The target is a bacterial acylphosphatase: MIKAMHFLITGLVQGVGFRYATREKAQQLGICGWVKNRADGRVELWAEGNAVALDQLTIWLQQGPPAARVDHVTIERADIKQYTEFQIKELT

The starting binder is a nanobody (VHH), numbered sequentially along its chain: QLQLVESGGGLVQAGGSLRLSCTASGSPYLMGWFRQGPGKEREFVAVIIMYGGKKYYVDSVKGRFTISRDNAKNTLYLQMNSLKSEDTAVYYCAAIPSGIGSQTYWGKGTRVTVSS

Backbone model:
């Protein structure tokens, strides 16, 4: 069963390769959706996948890539939008 | 608001064992352990998903560490066996409560030192 989750990542998370590492991890897990930098300095993530894949992504997001300092991960359940790939979105 | 209280850290000889405890207030969705060694970044160790009880471990601790929960006490345990010097770290309990707008909460940490 595919579920959707929405994440906000707070910390030293921009300019440290976070978005690219997130896409790589999502692709490894078979997760679709997107990741982007926010103007407020947070990283925002939408993820659609099975429960196990989303659990593993959630665990990874607590640490992030080596250069990042993850202070908080905020999580909300979301309605599926049926993304077919995982994209890096530009800041909007 | 979720509060975490860790215990069980200490000094232990290589090959020895320790058991860490973390008591949480509230109803967490995920609980687990992360660690930060001297001069290193915080790394994932083990987590348990409260719904269904699924467990995840970092490869370096598989077969040596066991995460478990006592539902009656709302307490998370990490049994650490066959300890190595590279396991020396501050171990942090982490929890994500269930509910809208949930965020990760961290304990203050408990120090584990593995000596030769």

All structures and binding outcomes here are computed predictions, and none comes from an assay.

## Design 1: Tyr29Phe/Ile100Leu/Thr104His

With Tyr29Phe/Ile100Leu/Thr104His, the modelled interface deteriorated sharply against the starting design. Originally, Tyr29 in the binder's CDR1 hydrogen-bonded to Asp55 on a target helix, while Ile100 in CDR3 only grazed target Glu76. Binder Thr104 was busier: it packed against and hydrogen-bonded to target Gln62, and made backbone hydrogen bonds with His72 and Val73 on a target strand. The variant could not be placed reliably, so the damage cannot be assigned to any one swap.

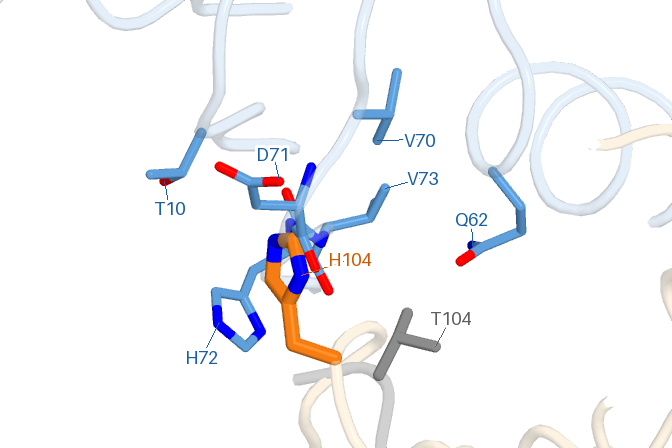
Thr104His laid onto the earlier pose near target Gln62, His72 and Val73, with the old side chain gray, the new one orange and target residues blue. Only one of the repeated predictions is pictured each time, with dashes for its possible hydrogen bonds; the discussion ignores those that don't recur across predictions.

## Design 2: Tyr29Trp

Tyr29Trp alone was strongly disfavored by the calculation. Tryptophan kept an aromatic ring in CDR1 but lacked the hydroxyl suited to bonding with target Asp55, and no dependable binding mode emerged. Its indole can donate a hydrogen bond, so the likely problem was extra bulk or a donor in the wrong place.

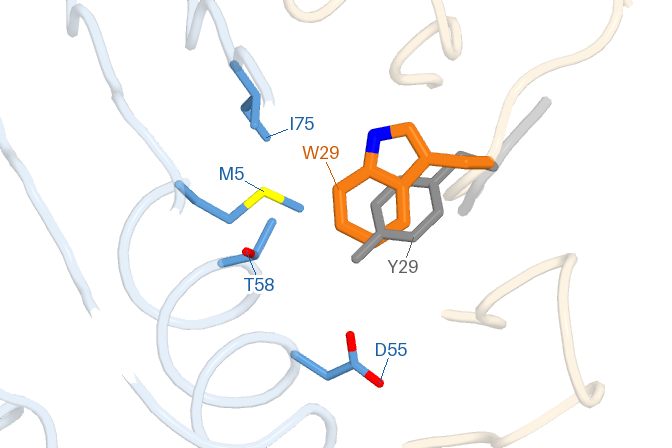
Tyr29Trp beside target Met5, Asp55, Thr58 and Ile75.

## Design 3: Lys54Gln

The CDR2 swap Lys54Gln left the modelled interface essentially unchanged and was not kept. The lysine had only brushed target Val52, and the glutamine made no consistent contact. A positive charge at this peripheral spot apparently contributed little.

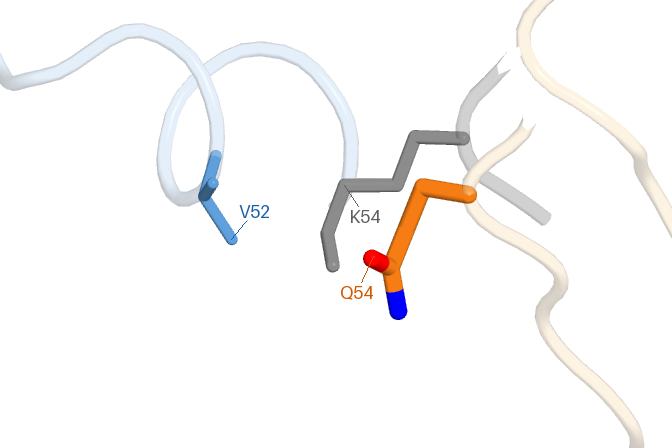
Lys54Gln with target Val52.

## Design 4: Tyr29Phe/Tyr56Gly/Ile96Leu

The calculation heavily disfavored Tyr29Phe/Tyr56Gly/Ile96Leu. In the current lead, binder Tyr56 lay against Asp55, Gln56 and Ile59 of the target helix, and both tyrosines hydrogen-bonded to that aspartate. Binder Ile96 rested on target Ile75. The swaps removed both hydroxyls, deleted a whole ring and reshaped a hydrophobic contact. Any of these could have mattered, and the predicted complex was too uncertain to separate them.

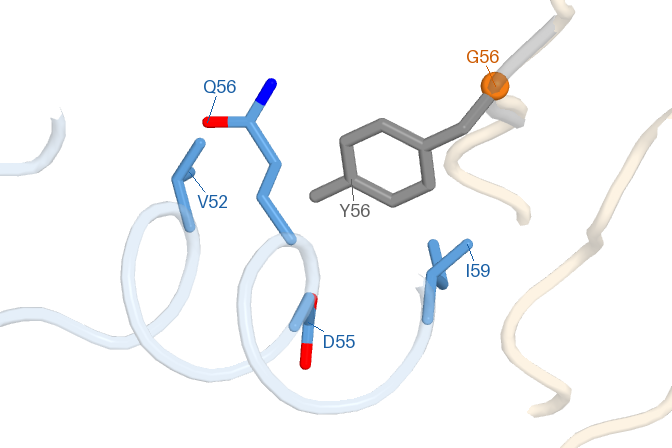
Tyr56Gly superposed on the earlier pose, with target Val52, Asp55, Gln56 and Ile59.

## Design 5: Ile96Arg/Gly101Asp/Thr104Asn

Changing CDR3 by Ile96Arg/Gly101Asp/Thr104Asn made the modelled interface deteriorate severely. No trustworthy pose was found, so the explanation rests on the old contacts. Arginine put a charge where isoleucine had met target Ile75. Aspartate replaced a glycine that skimmed target Thr74, Ile75 and Glu76, and may have been repelled by the glutamate. Asparagine stayed polar but lost the branched shape that threonine had set against target Gln62.

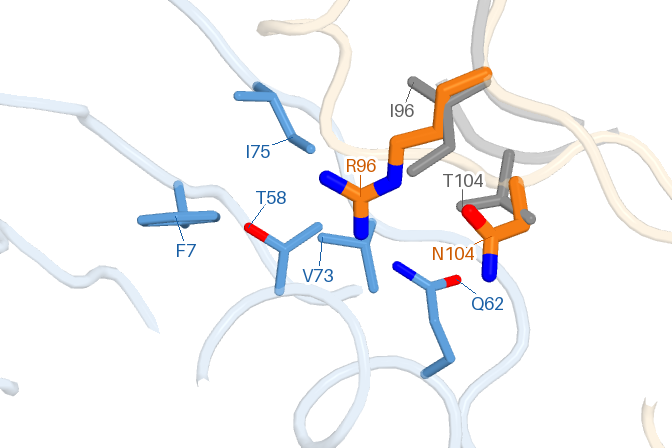
Thr104Asn and Ile96Arg laid onto the earlier pose, near target Thr58, Gln62, Val73 and Ile75.

## Design 6: Tyr29Ile

Tyr29Ile was plainly disfavored by the calculation. An isoleucine side chain cannot reproduce the tyrosine's hydrogen bond to target Asp55, and the binder's placement became uncertain. Taken with the tryptophan result, this suggested that hydrophobicity was not enough here, and that tyrosine's reach and polar tip mattered.

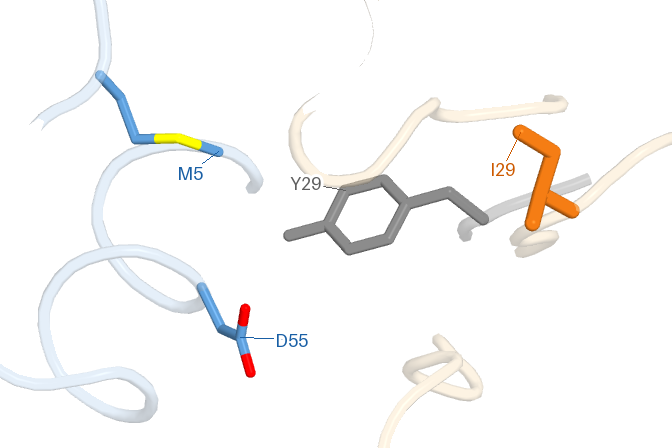
Tyr29Ile next to target Met5 and Asp55.

## Design 7: Ser102His/Thr104Lys

A large deterioration of the modelled interface followed Ser102His/Thr104Lys. In the current lead, binder Ser102 and Thr104 paired backbone to backbone with target Ile75 and Val73, much as neighboring strands do in a sheet. Such bonds need no particular side chain, but the side chains must still fit. The larger ones may have crowded the pairing, although there was no reliable structure to confirm it.

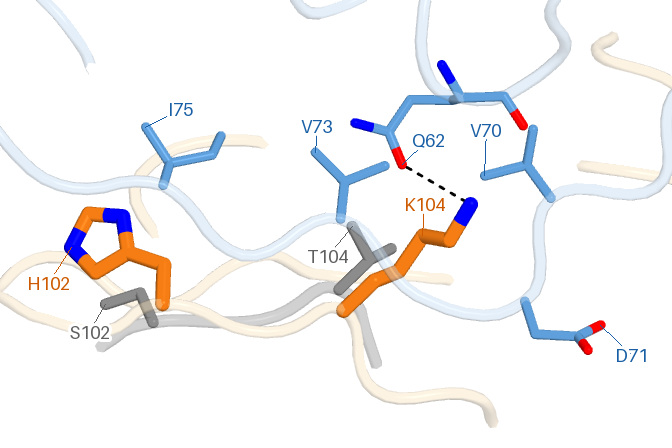
Thr104Lys and Ser102His with target Gln62, Val73 and Ile75.

## Design 8: Gln103Trp

The single CDR3 swap Gln103Trp was disfavored by a wide margin. Glutamine had made only glancing contact with target His72, Val73 and Thr74, yet with tryptophan the calculation found no convincing pose. Losing such light contacts does not explain the result. Possibly the bulky ring disturbed the backbone pairing on either side of it.

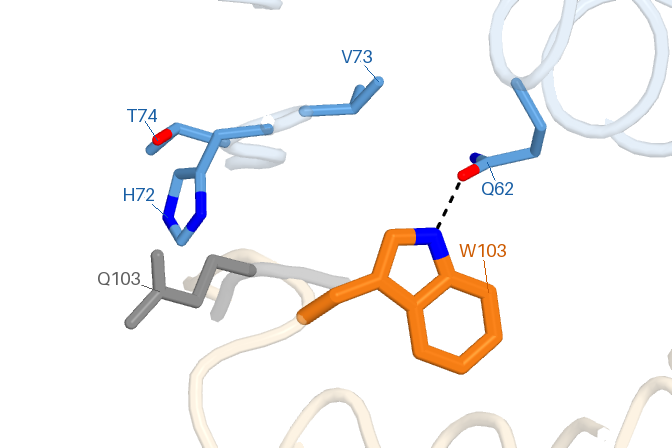
Gln103Trp alongside target His72, Val73 and Thr74.

## Design 9: Ile96Gln

The modelled interface deteriorated greatly with Ile96Gln. The isoleucine, near the start of CDR3, had packed against target Ile75, whereas the glutamine variant had no well-defined position on the target. Burying an amide is costly unless it finds hydrogen-bond partners, so this isolated swap pointed to a need for a nonpolar side chain.

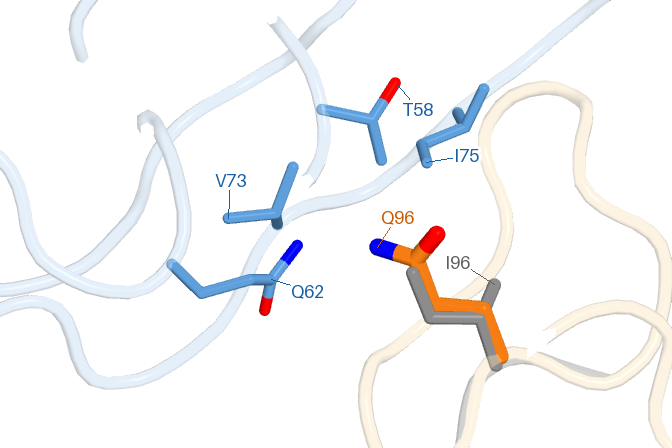
Ile96Gln overlaid on the earlier pose, among target Thr58, Gln62, Val73 and Ile75.

## Design 10: Val47Thr/Thr104Arg

Val47Thr/Thr104Arg was strongly disfavored, leaving the starting design as the current lead. Binder Val47, just before CDR2, had sat against target Ile59, and threonine brought a hydroxyl to that greasy contact. Arginine replaced the compact threonine beside target Gln62 with a long, charged chain. The complex could not be modelled with confidence. Every replacement of binder Thr104 fared badly, but always alongside other swaps, so its individual importance remained an inference.

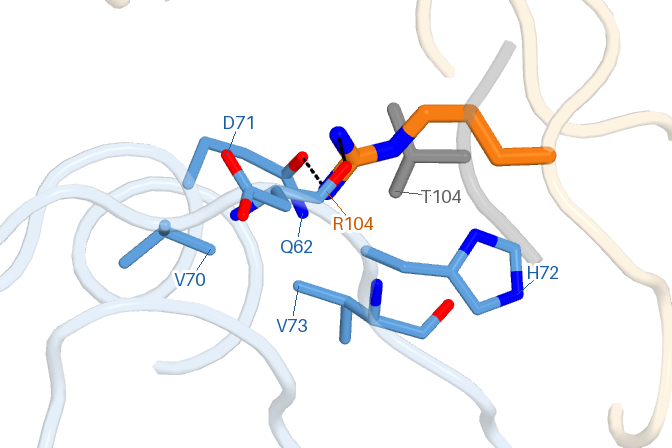
Thr104Arg near target Gln62, Val70, Asp71, His72 and Val73.

## Design 11: Gly101Ile/Gln103Ser

With Gly101Ile/Gln103Ser, the modelled interface improved greatly, and this design became the current lead. Where glycine had only skimmed the target strand, binder Ile101 packed against target Glu76. Binder Ser103 kept the same light contacts as the glutamine. Elsewhere, binder Ile100 gained a backbone-to-backbone hydrogen bond with target Arg77, while binder Tyr56 lost its hydrogen bond to target Asp55.

Glycine is flexible, whereas beta-branched isoleucine favors an extended backbone, so a plausible reading is that CDR3 became a better strand and paired over a longer stretch. Neither swap was tested alone, however, and the credit belongs to the pair.

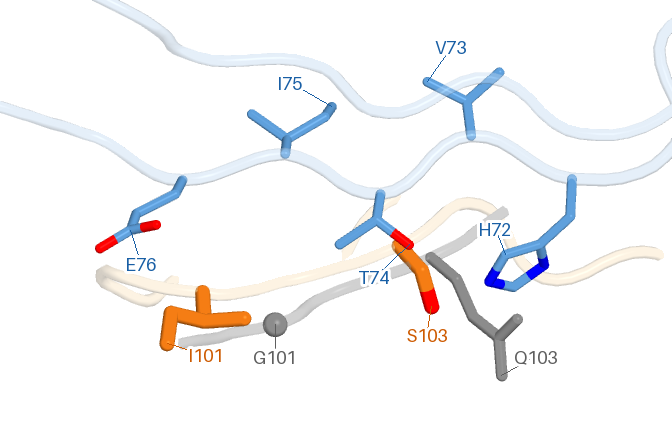
Gly101Ile and Gln103Ser along target residues His72 to Glu76.

## Design 12: Gly52Asn

The calculation favored Gly52Asn, and the swap was carried forward. This CDR2 glycine had no lasting contact with the target, and the asparagine only just reached target Val52 and Asp55. The clearer changes were indirect: binder Tyr51 now packed against and hydrogen-bonded to target Asp55, and framework residue Glu41 of the binder met target Arg69. Asparagine is comfortable in turns and may have settled the loop with its neighbor facing the helix.

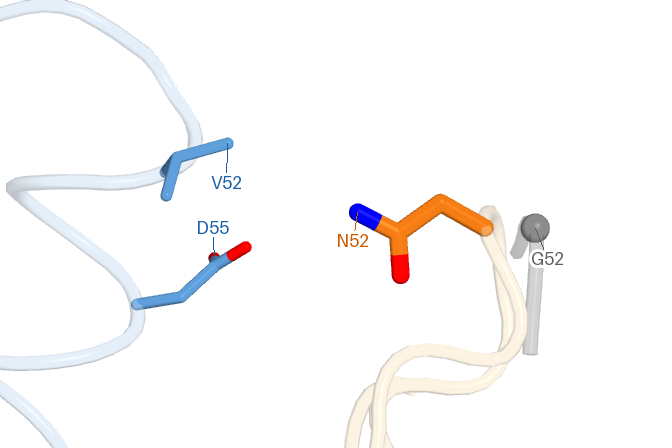
Gly52Asn with target Val52 and Asp55.

## Design 13: Ile101Lys

Ile101Lys was neither favored nor disfavored, so the current lead kept its isoleucine. Lysine preserved the packing against target Glu76 and also lay against target Thr74, but formed no salt bridge. Its long hydrocarbon stem probably stood in for isoleucine, which suggested that beta-branching was not essential here and that having a side chain to pack mattered more.

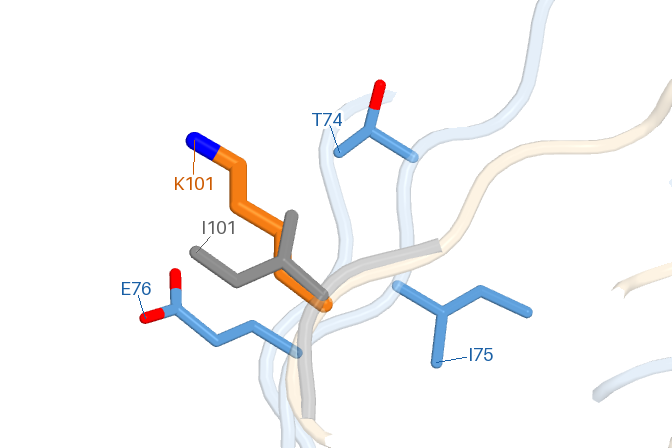
Ile101Lys beside target Thr74, Ile75 and Glu76.

## Design 14: Pro28Leu/Met50Ile/Tyr51Arg

Pro28Leu/Met50Ile/Tyr51Arg improved the modelled interface, and all three swaps passed into the current lead. Binder Arg51 formed a salt bridge with target Asp55 in place of the tyrosine's hydrogen bond and packing. Binder positions 28 and 50 had no persistent target contact before or after. Pairing a positive charge with the helix's carboxylate was the most visible explanation, although the other swaps could have helped by shaping their loops.

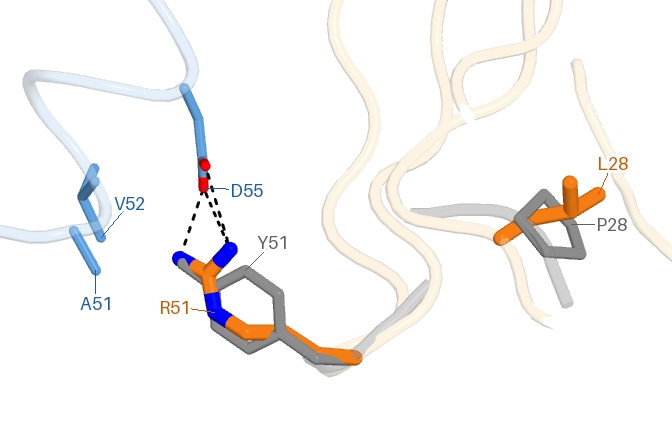
Tyr51Arg and Pro28Leu with target Ala51, Val52 and Asp55.

## Design 15: Val47Phe/Gly99Tyr/Ser102Gln

Under Val47Phe/Gly99Tyr/Ser102Gln, the modelled interface deteriorated steeply. Some contacts grew: binder Phe47 reached target Gln62 as well as Ile59, and binder Gln102 added packing against target Ile75 while keeping its backbone bond. However, binder Gly99 had hydrogen-bonded through its backbone to target Arg77, and tyrosine held no stable contact there. Binder Ile100 also lost its pairing with that arginine. This end of CDR3 seemed to have peeled away, perhaps because it needed glycine's flexibility, and the added packing did not compensate.

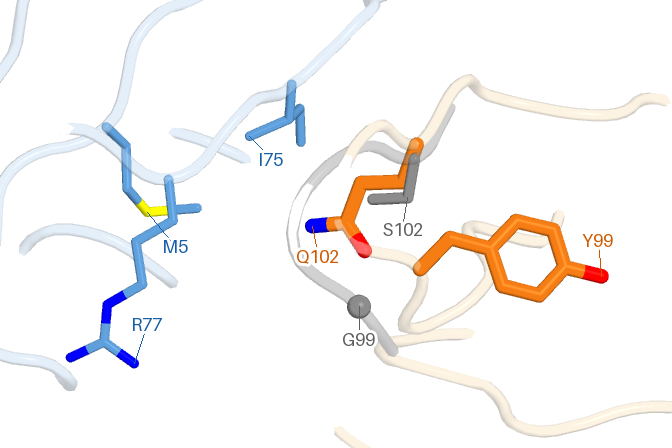
Ser102Gln and Gly99Tyr with target Met5, Ile75 and Arg77.

## Design 16: Tyr29His/Arg51Ile

The pair Tyr29His/Arg51Ile was disfavored by the calculation. In the current lead, binder Tyr29 nestled against target Met5, Asp55 and Thr58 and hydrogen-bonded to the aspartate. Histidine kept the hydrogen bond but lost the packing. Isoleucine at binder position 51 gave up the salt bridge to target Asp55 and found no steady contact in its place. Either loss, or both, could have accounted for the drop.

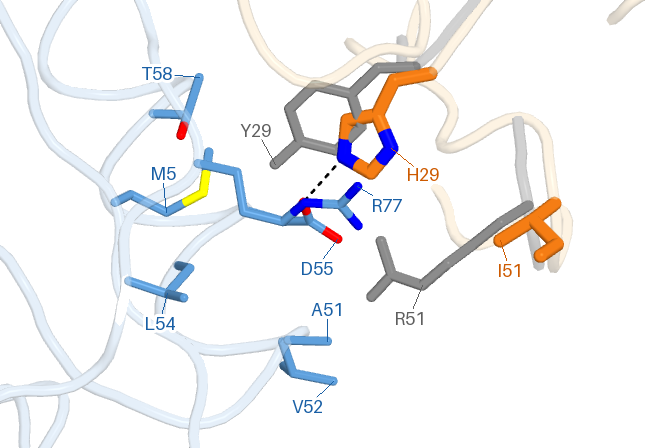
Tyr29His and Arg51Ile around target Met5, Val52, Asp55 and Thr58.

## Design 17: Val47Ala

The modelled interface held about level with Val47Ala, and the swap was not adopted. Alanine still touched target Ile59 as valine had, and binder Leu30 now packed against that residue too. The leucine may have made up for the smaller side chain, keeping this hydrophobic patch of the helix covered.

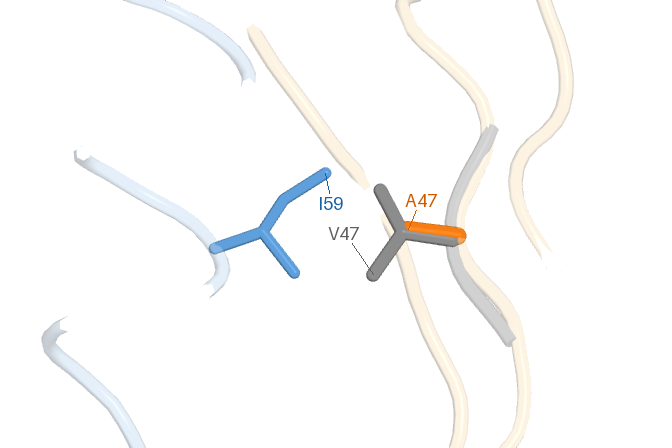
Val47Ala against target Ile59.

## Design 18: Tyr29Phe/Leu30Glu/Ile49Leu

The calculation strongly disfavored Tyr29Phe/Leu30Glu/Ile49Leu. The binder moved to a different pose, with its Phe29 on target Gly15 and its Leu49 on target Gly17, whereas both positions had previously contacted target Asp55. Binder Glu30 formed a salt bridge with target Arg19, and packed against and hydrogen-bonded to target Tyr20.

Binder Leu30 had lain lightly against target Thr58 and Ile59, so a charge there, together with the lost tyrosine hydroxyl, may have spoiled the original site. Attractive contacts on another surface did not make a better design.

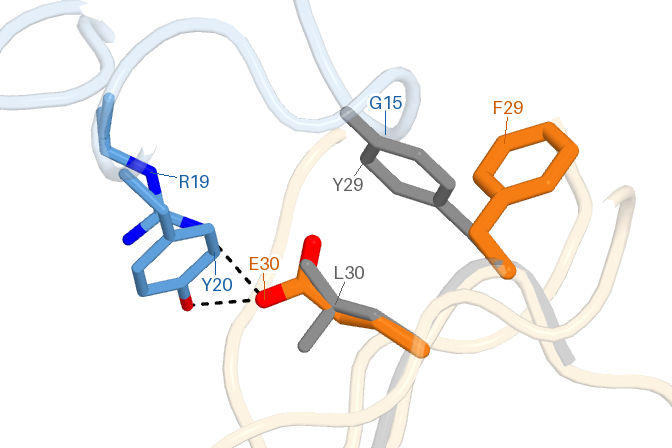
Tyr29Phe and Leu30Glu with target Gly15, Arg19 and Tyr20, the old binder laid onto the new pose.

## The best design and what the predictions favor

Design 14 ranked best in the series. It carried Pro28Leu/Met50Ile/Tyr51Arg/Gly52Asn/Gly101Ile/Gln103Ser, and its modelled interface was confidently predicted and greatly improved over the start.

Its sequence: QLQLVESGGGLVQAGGSLRLSCTASGSLYLMGWFRQGPGKEREFVAVIIIRNGKKYYVDSVKGRFTISRDNAKNTLYLQMNSLKSEDTAVYYCAAIPSGIISSTYWGKGTRVTVSS

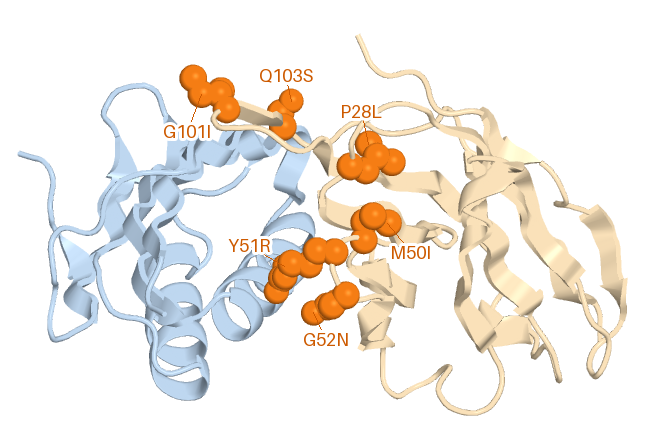
The whole final complex, with the target pale blue, the binder pale orange and side chains that differ from the start as orange spheres.

Along the target strand, the predictions favor a CDR3 that pairs backbone to backbone, with binder Ile100, Ser102 and Thr104 opposite target Arg77, Ile75 and Val73. They favor a side chain that can pack at binder position 101, either isoleucine or lysine, accompanied by a small Ser103. Nonpolar binder Ile96 suits target Ile75, and binder Thr104 suits target Gln62. Keeping binder Gly99, Ser102 and Thr104 looks prudent, although they were only changed in combinations.

On the target helix, the predictions favor meeting Asp55 with a hydrogen bond from binder Tyr29 and a salt bridge from binder Arg51, with binder Ile49 packed alongside. Target Ile59 takes hydrophobic cover from binder Phe44, Tyr56 and a small residue at position 47, valine or alanine. The binder's Phe34 and Arg42 also engage target Gln62, but were never varied.

The calculations argue against tryptophan or isoleucine at binder position 29, a polar residue at 96 and a bulky ring at 103. Less directly, they also count against long, charged side chains at binder position 104, a charge at 30, and changes that pull CDR3 away from target Arg77.